The starting design was a nanobody against acylphosphatase, modelled with its CDR2 loop against acidic helical residues and its CDR3 loop on a partly aromatic patch. All structures and binding outcomes described here were computed rather than measured.

Target sequence: MVCHYLVKGRVQGVGFRWFVHREASAIGLHGWVRNTDDGEVEVVAAGEAEDLAELKEALRKGSRGSRVDAVVEHELVESEGEGLGPFQIEGAW

Starting nanobody: QVQLVETGGGLVQPGGSLRLSCTASGFTVSSYTMNWVRQAPGKGLEWLSLISLRRGKPSYADSVKGRFTISRDNAKNTLYLQMNSLQPDDTAVYFCARNFLLNPYDPESEGVHWGQGTQVTVSS

Structure prediction before any mutation:
């Protein structure tokens, strides 16, 4: 199962991507997290449905110092999960 | 001080088997998602396998799925990689890692911790 998440709120510059990497790696999910130009955080994750549900709960809680206003979830087609490696942080910062 | 030491490498014929060990000090392997990676001569790092912290569940790269098995022994604070059906293109230095980032960069996290590696050579 592969899901896309867009996390809205005060979520950049507060250690949020490292928080997501830590959570996703601890669960054992594949995929990535990045900052967007719009001040949001984008996540693509692949794994079992219950593991993705645990990640979603972590995204809604957020890192210390963050404020999560919304988590927009979309399921992707399985082909979009092909080639996803162990969970990574993408982009410059 | 965090330290990882890989052992168990060596020369083996094609089709053979080896078991690699990674002994940790300064932390408990069961408290982290642990990884195996390798670097073949003249190539970049290739992720092979992890065992997840919360699920204790293994995951494998397609190139090794069905041939390699990750496990751990919490009493010995040691991570293992059982490697079967080895082929010449499995020749590499093998590392264990506590966190794995292809472009490691972390001003405030624990960072990526690697062992020194153990050489595996698969040749006739």
């Amino acid at each position: 199962m592969v899901c896309h998440y867009l996390v809205k709120g005060r979520v950049q510059g507060v250690g949020f991507r490292w928080f997501v990497h830590r959570e996703a790696s601890a669960i054992g999910l594949h995929g990535w997290v990045r900052n967007t130009d719009d001040g949001e955080v984008e996540v693509v994750a692949a794994g079992e449905a219950e593991d993705l549900a645990e990640l979603k709960e972590a995204l809604r809680k957020g890192s210390r110092g963050s404020r999560v206003d919304a988590v927009v979830e979309h399921e992707l087609v399985e082909s979009e999960g092909e080639g996803l490696g162990p969970f990574q942080i993408e982009g410059a910062w | 001080q965090v330290q990882l030491v890989e052992t168990g490498g060596g020369l083996v014929q094609p089709g053979g088997s080896l078991r690699l060990s990674c002994t940790a000090s300064g932390f408990t392997v069961s408290s982290y998602t642990m990884n195996w990676v390798r670097q073949a001569p003249g190539k970049g790092l290739e992720w092979l396998s992890l065992i997840s912290l919360r699920r204790g569940k293994p995951s494998y790269a397609d190139s090794v799925k069905g041939r390699f098995t990750i496990s751990r022994d919490n009493a010995k604070n040691t991570l293992y990689l059982q490697m079967n059906s080895l082929q010449p293109d499995d020749t590499a230095v093998y590392f264990c890692a506590r966190n794995f980032l292809l472009n490691p960069y972390d001003p405030e996290s624990e960072g990526v911790h690697w062992g020194q590696g153990t050489q595996v050579t698969v040749s006739s």

Numbering runs sequentially along each chain, without an antibody scheme. In CDR2, R54, R55 and K57 formed salt bridges with a cluster comprising target E23, D51 and E54. In CDR3, F100 and L102 hydrogen-bonded through their backbones to target Q88, while framework W47 rested on target H30 and P86. Each trial modified the parent, meaning the best design so far.

## Trial 1: L101F and Y105D

With L101F and Y105D in CDR3, the design underperformed the parent in silico. L101 had nestled against target W18, H21 and Q88, whereas Y105 only grazed W18. The variant could not be placed reliably, so crowding by the larger, rigid phenylalanine was only one possible cause.

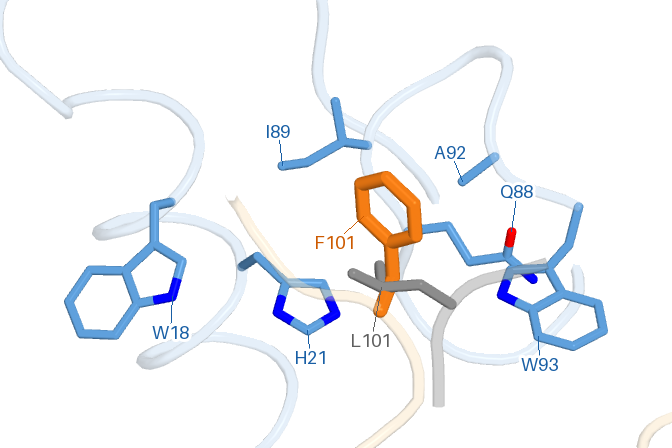
L101F near target W18, H21 and Q88, with the old side chain gray, the new one orange and target residues blue. Dashes in these pictures mark polar contacts in a single prediction; the text follows the consensus of the predictions, so the two can differ.

## Trial 2: R54W and D106M

R54W in CDR2 and D106M in CDR3 underperformed by a wide margin. R54 had bridged to target E23 and E54 and lain against A26 and I27, while D106 touched target W18. No dependable pose emerged, but tryptophan lacks the charge those salt bridges require.

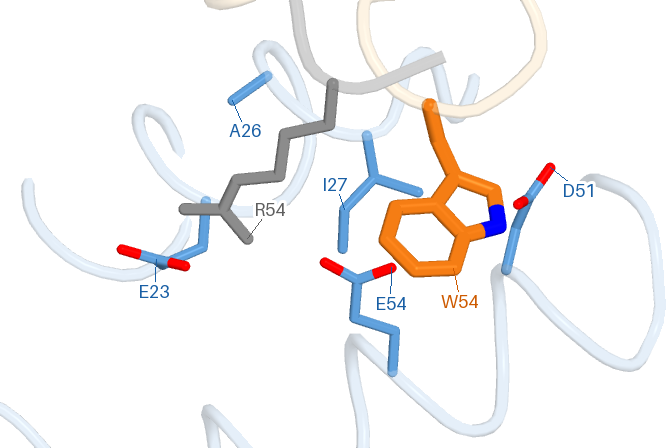
R54W beside target E23, A26, I27 and E54.

## Trial 3: L101P and D106Y

The CDR3 pair L101P and D106Y underperformed in silico. Both original residues had contacted target W18, and the new arrangement was uncertain. Proline offers less nonpolar reach than leucine and restricts the backbone, so it may have disturbed the flanking hydrogen bonds to target Q88.

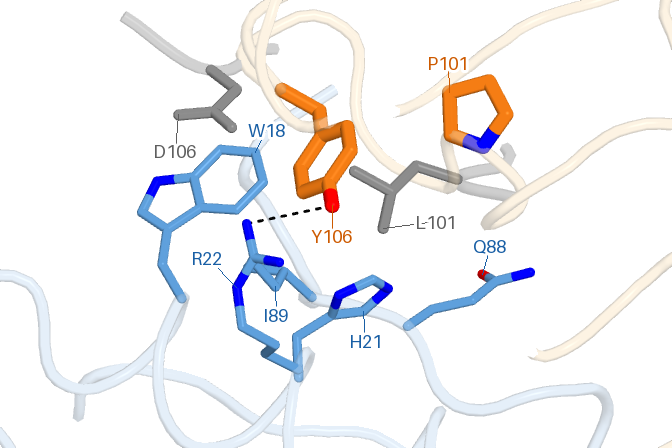
L101P and D106Y with target W18, H21 and Q88.

## Trial 4: L53N and R54T

Changing adjacent CDR2 residues, L53N and R54T, gave a design that greatly underperformed the parent. Both had leaned on target A26 and made backbone hydrogen bonds to it. The pose was unresolved, though short, neutral threonine seemed unlikely to replace arginine between target E23 and E54.

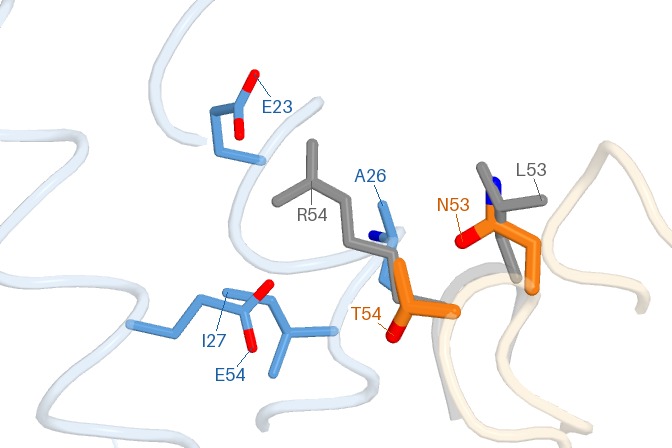
L53N and R54T near target E23, A26 and E54.

## Trial 5: R54G and S109E

R54G, combined with S109E in CDR3, underperformed severely in silico. Glycine removed the side chain that had reached target E23 and E54, and may have loosened the loop. S109 had merely brushed target W18, making the lost arginine the likelier cause, although no trustworthy pose confirmed this.

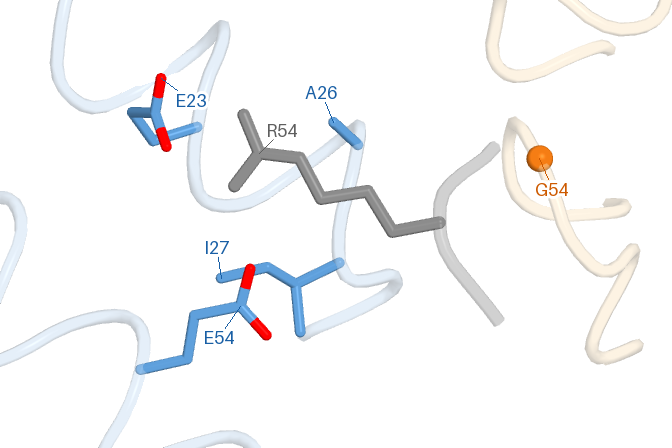
R54G, overlaid on the parent's pose, with target E23, A26, I27 and E54.

## Trial 6: S59T and F100H

The variant carrying S59T in CDR2 and F100H in CDR3 underperformed heavily. S59 had hydrogen-bonded to H30 on a target strand, and F100 had covered target P86. Threonine adds a methyl group and histidine is more polar than phenylalanine; with the placement uncertain, either could have been responsible.

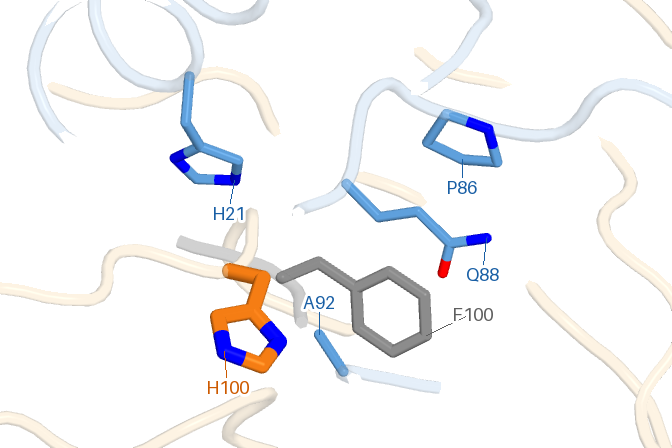
F100H beside target H21, P86 and Q88.

## Trial 7: L53E and G111D

With L53E in CDR2 and G111D in CDR3, the design outperformed the parent in silico. E53 kept leucine's packing and backbone hydrogen bond with target A26 and added a salt bridge to R22, a basic residue on the same helix. Elsewhere, L101 gained contact with target I89. D111 had no consistent partner, so the new charge pair was the more plausible explanation, though it was not tested alone. Both changes were carried forward.

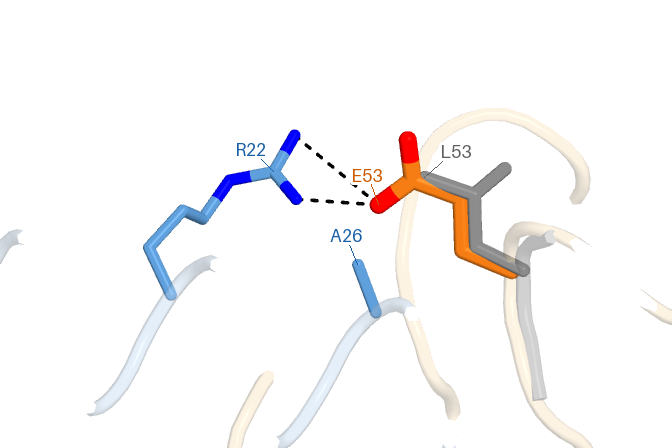
L53E with target R22 and A26.

## Trial 8: S52L and S59N

S52L and S59N, both in CDR2, greatly underperformed the new parent. S52 had skimmed target residues S25 to G28, where leucine may not have fitted. Asparagine could also have upset the hydrogen bond from S59 to target H30. The model offered no firm pose to distinguish these ideas.

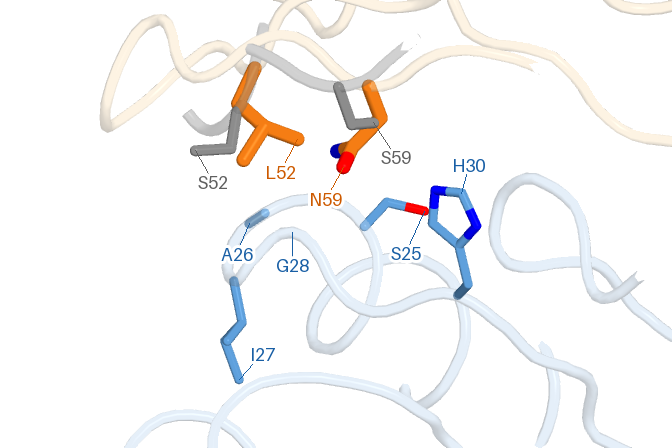
S52L and S59N along target S25 to G28 and H30.

## Trial 9: T33L and N99E

Pairing T33L in CDR1 with N99E in CDR3 produced a design that underperformed sharply in silico. Leucine lacks the hydroxyl suited to T33's hydrogen bond with the backbone of target S25. Glutamate added length and charge where N99 had met target H21. Either might have mattered, but the geometry remained unsettled.

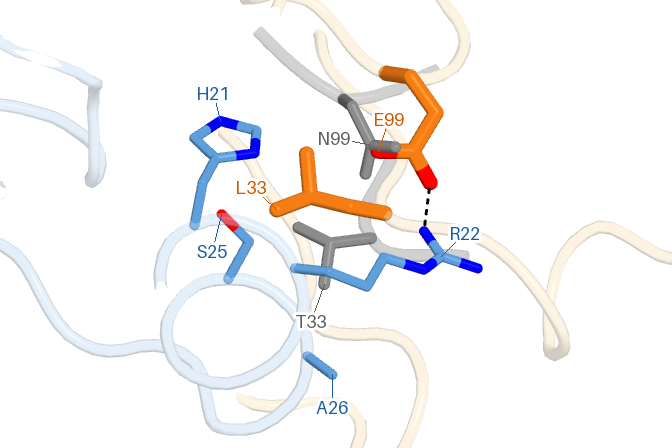
T33L and N99E near target H21 and S25.

## Trial 10: S52M and E108L

S52M, together with E108L in CDR3, underperformed by a large margin. E108 had rested on target W18, and the variant had no reliable pose. Like leucine before it, methionine added bulk at binder position 52, suggesting limited room beside target S25 to G28.

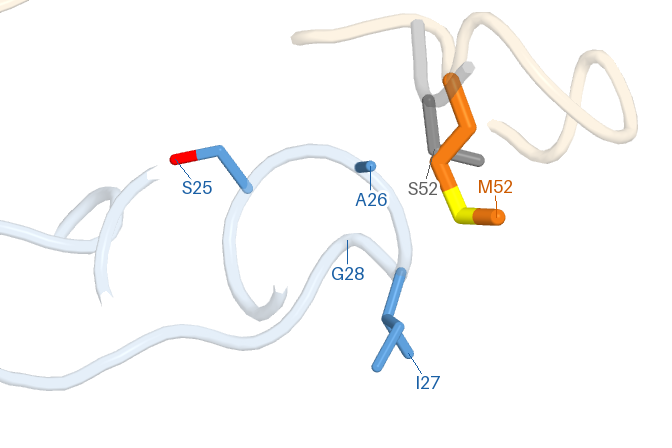
S52M beside target S25, A26, I27 and G28.

## Trial 11: R55D and D111T

The changes R55D and D111T underperformed severely in silico. R55 had paired with target D51 and E54, while D111 lacked a regular contact. Although the pose was doubtful, reversing the charge at binder position 55 probably turned attraction into repulsion.

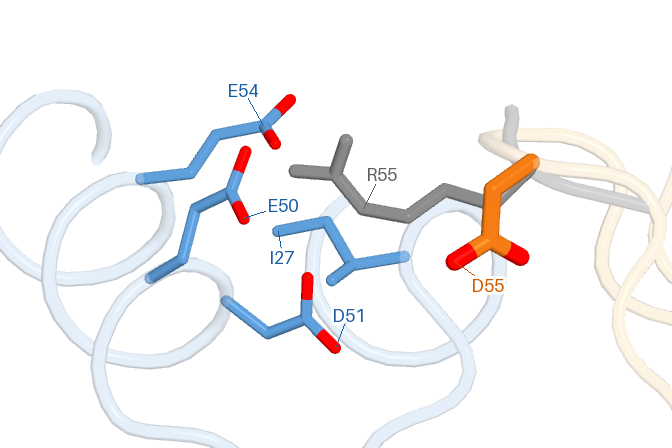
R55D, superimposed on the parent's pose, near target E50, D51 and E54.

## Trial 12: E53W and Y105W

A design with the tryptophans E53W and Y105W greatly underperformed the parent. It gave up the carboxylate that had paired with target R22 and enlarged a residue that only lightly touched target W93. No convincing placement showed whether lost charge or added bulk mattered more.

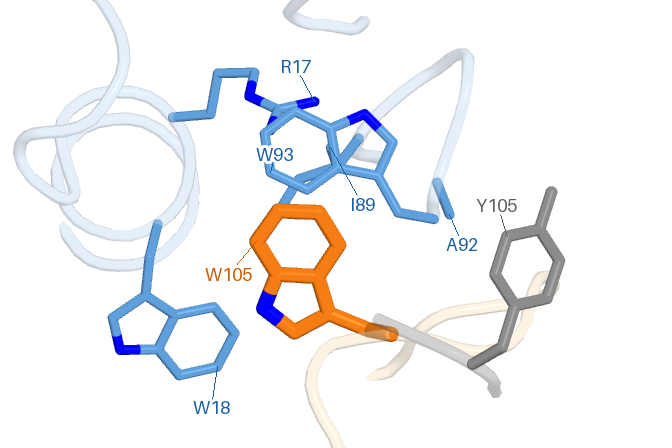
Y105W among target R17, W18, I89 and W93.

## Trial 13: E53F and N103I

E53F with the CDR3 change N103I underperformed in silico. F53 retained the packing and backbone hydrogen bond at target A26 but lost the salt bridge to target R22. K57 also lost its bridge to target D51, and I103 did not maintain asparagine's faint contact with target W93. The result was consistent with charge pairing being worth more here than nonpolar surface.

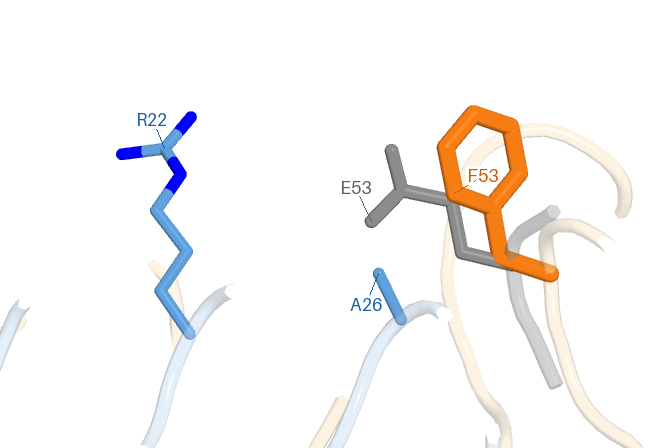
E53F with target R22 and A26.

## Trial 14: P58I and E108L

The variant carrying P58I in CDR2 and E108L outperformed the parent. L108 lay against target W18 as glutamate had, and a nonpolar side chain may have suited that ring better. Binder position 58 made no lasting contact before or after, so any effect there was presumably indirect. Both changes were kept. E108L had also appeared in trial 10, which now pointed toward S52M as that variant's problem.

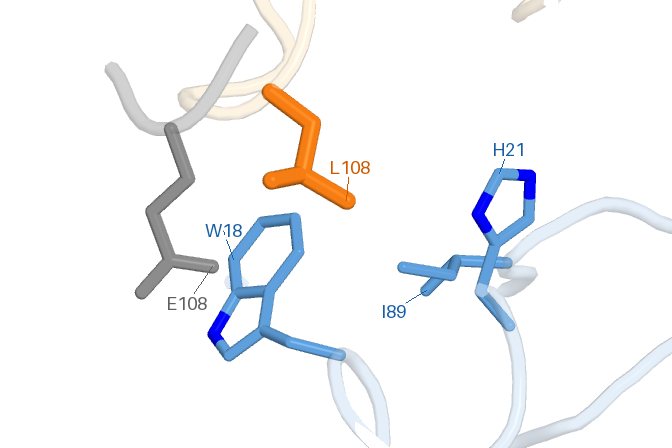
E108L near target W18, H21 and I89, with the parent overlaid on the new pose.

## Trial 15: D106E and L108Y

D106E and L108Y, both in CDR3, outperformed the parent in silico. D106 had touched target W18 and W93, but E106 held neither consistently. Y108 stayed against target W18. Its broad ring may have matched the tryptophan better, or moving an acid off the aromatic patch may have helped; the contacts did not settle this. Both changes entered the parent.

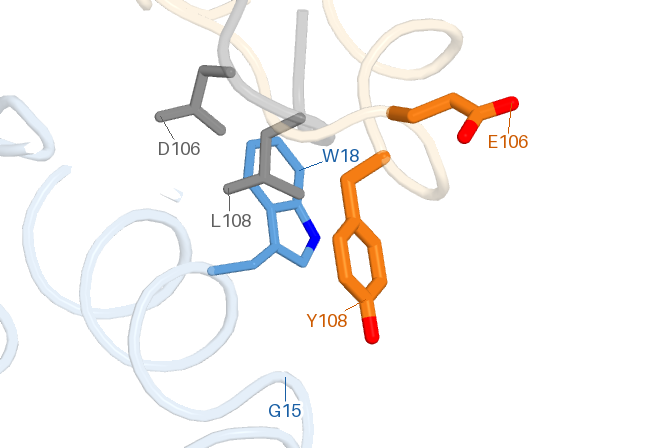
D106E and L108Y near target G15 and W18, with the earlier binder laid onto the new pose.

## Trial 16: R54N and R55H

Replacing the CDR2 arginines through R54N and R55H gave a design that underperformed heavily in silico. N54 kept its packing and backbone hydrogen bond with target A26 but lost target E23, I27 and E54. H55 only grazed target E54, and K57 lost a salt bridge to target E50. Holding A26 apparently could not compensate for the missing charge pairs.

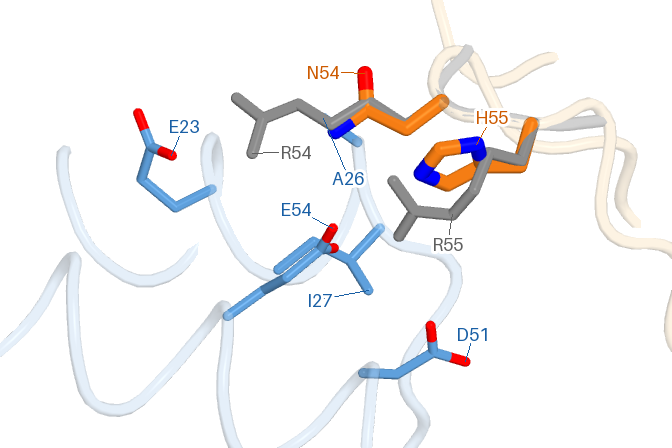
R54N and R55H facing target E23, A26, D51 and E54.

## The final design

The best design came from trial 15 and far outperformed the start in silico, with a confidently predicted interface. It carried L53E, P58I, D106E, E108Y and G111D. In its model, Y105 rested on target W93, and D111 joined L101 and Y108 against target W18.

Final nanobody: QVQLVETGGGLVQPGGSLRLSCTASGFTVSSYTMNWVRQAPGKGLEWLSLISERRGKISYADSVKGRFTISRDNAKNTLYLQMNSLQPDDTAVYFCARNFLLNPYEPYSEDVHWGQGTQVTVSS

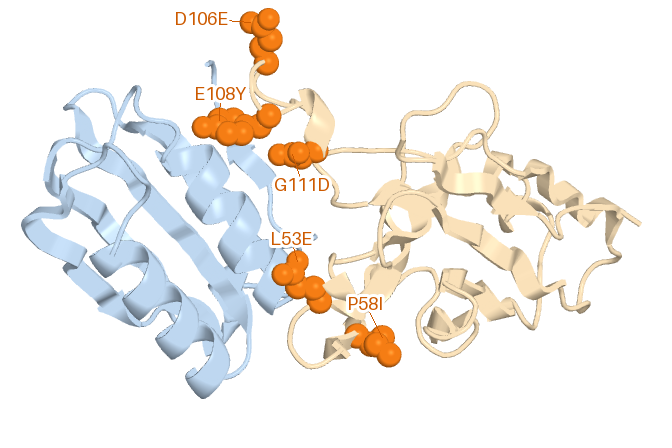
The final complex, with the target pale blue, the binder pale orange and side chains that differ from the start as orange spheres.

The predictions favored a CDR2 that matched the target's charges residue by residue: long, basic side chains at 54, 55 and 57 for the acidic cluster, and glutamate at 53 for target R22. In CDR3, they favored nonpolar or aromatic residues, with F100 on target P86, L101 and Y108 on target W18, and a backbone able to hydrogen-bond to target Q88. Small hydroxyl-bearing residues at binder positions 33, 52 and 59 suited the target stretch from S25 to H30.

Because changes came in pairs, each preference remained an inference. The predictions argued most consistently against replacing binder R54, and also against an acid at 55, bulk at 52, aromatic rings at 53, and proline or phenylalanine at 101.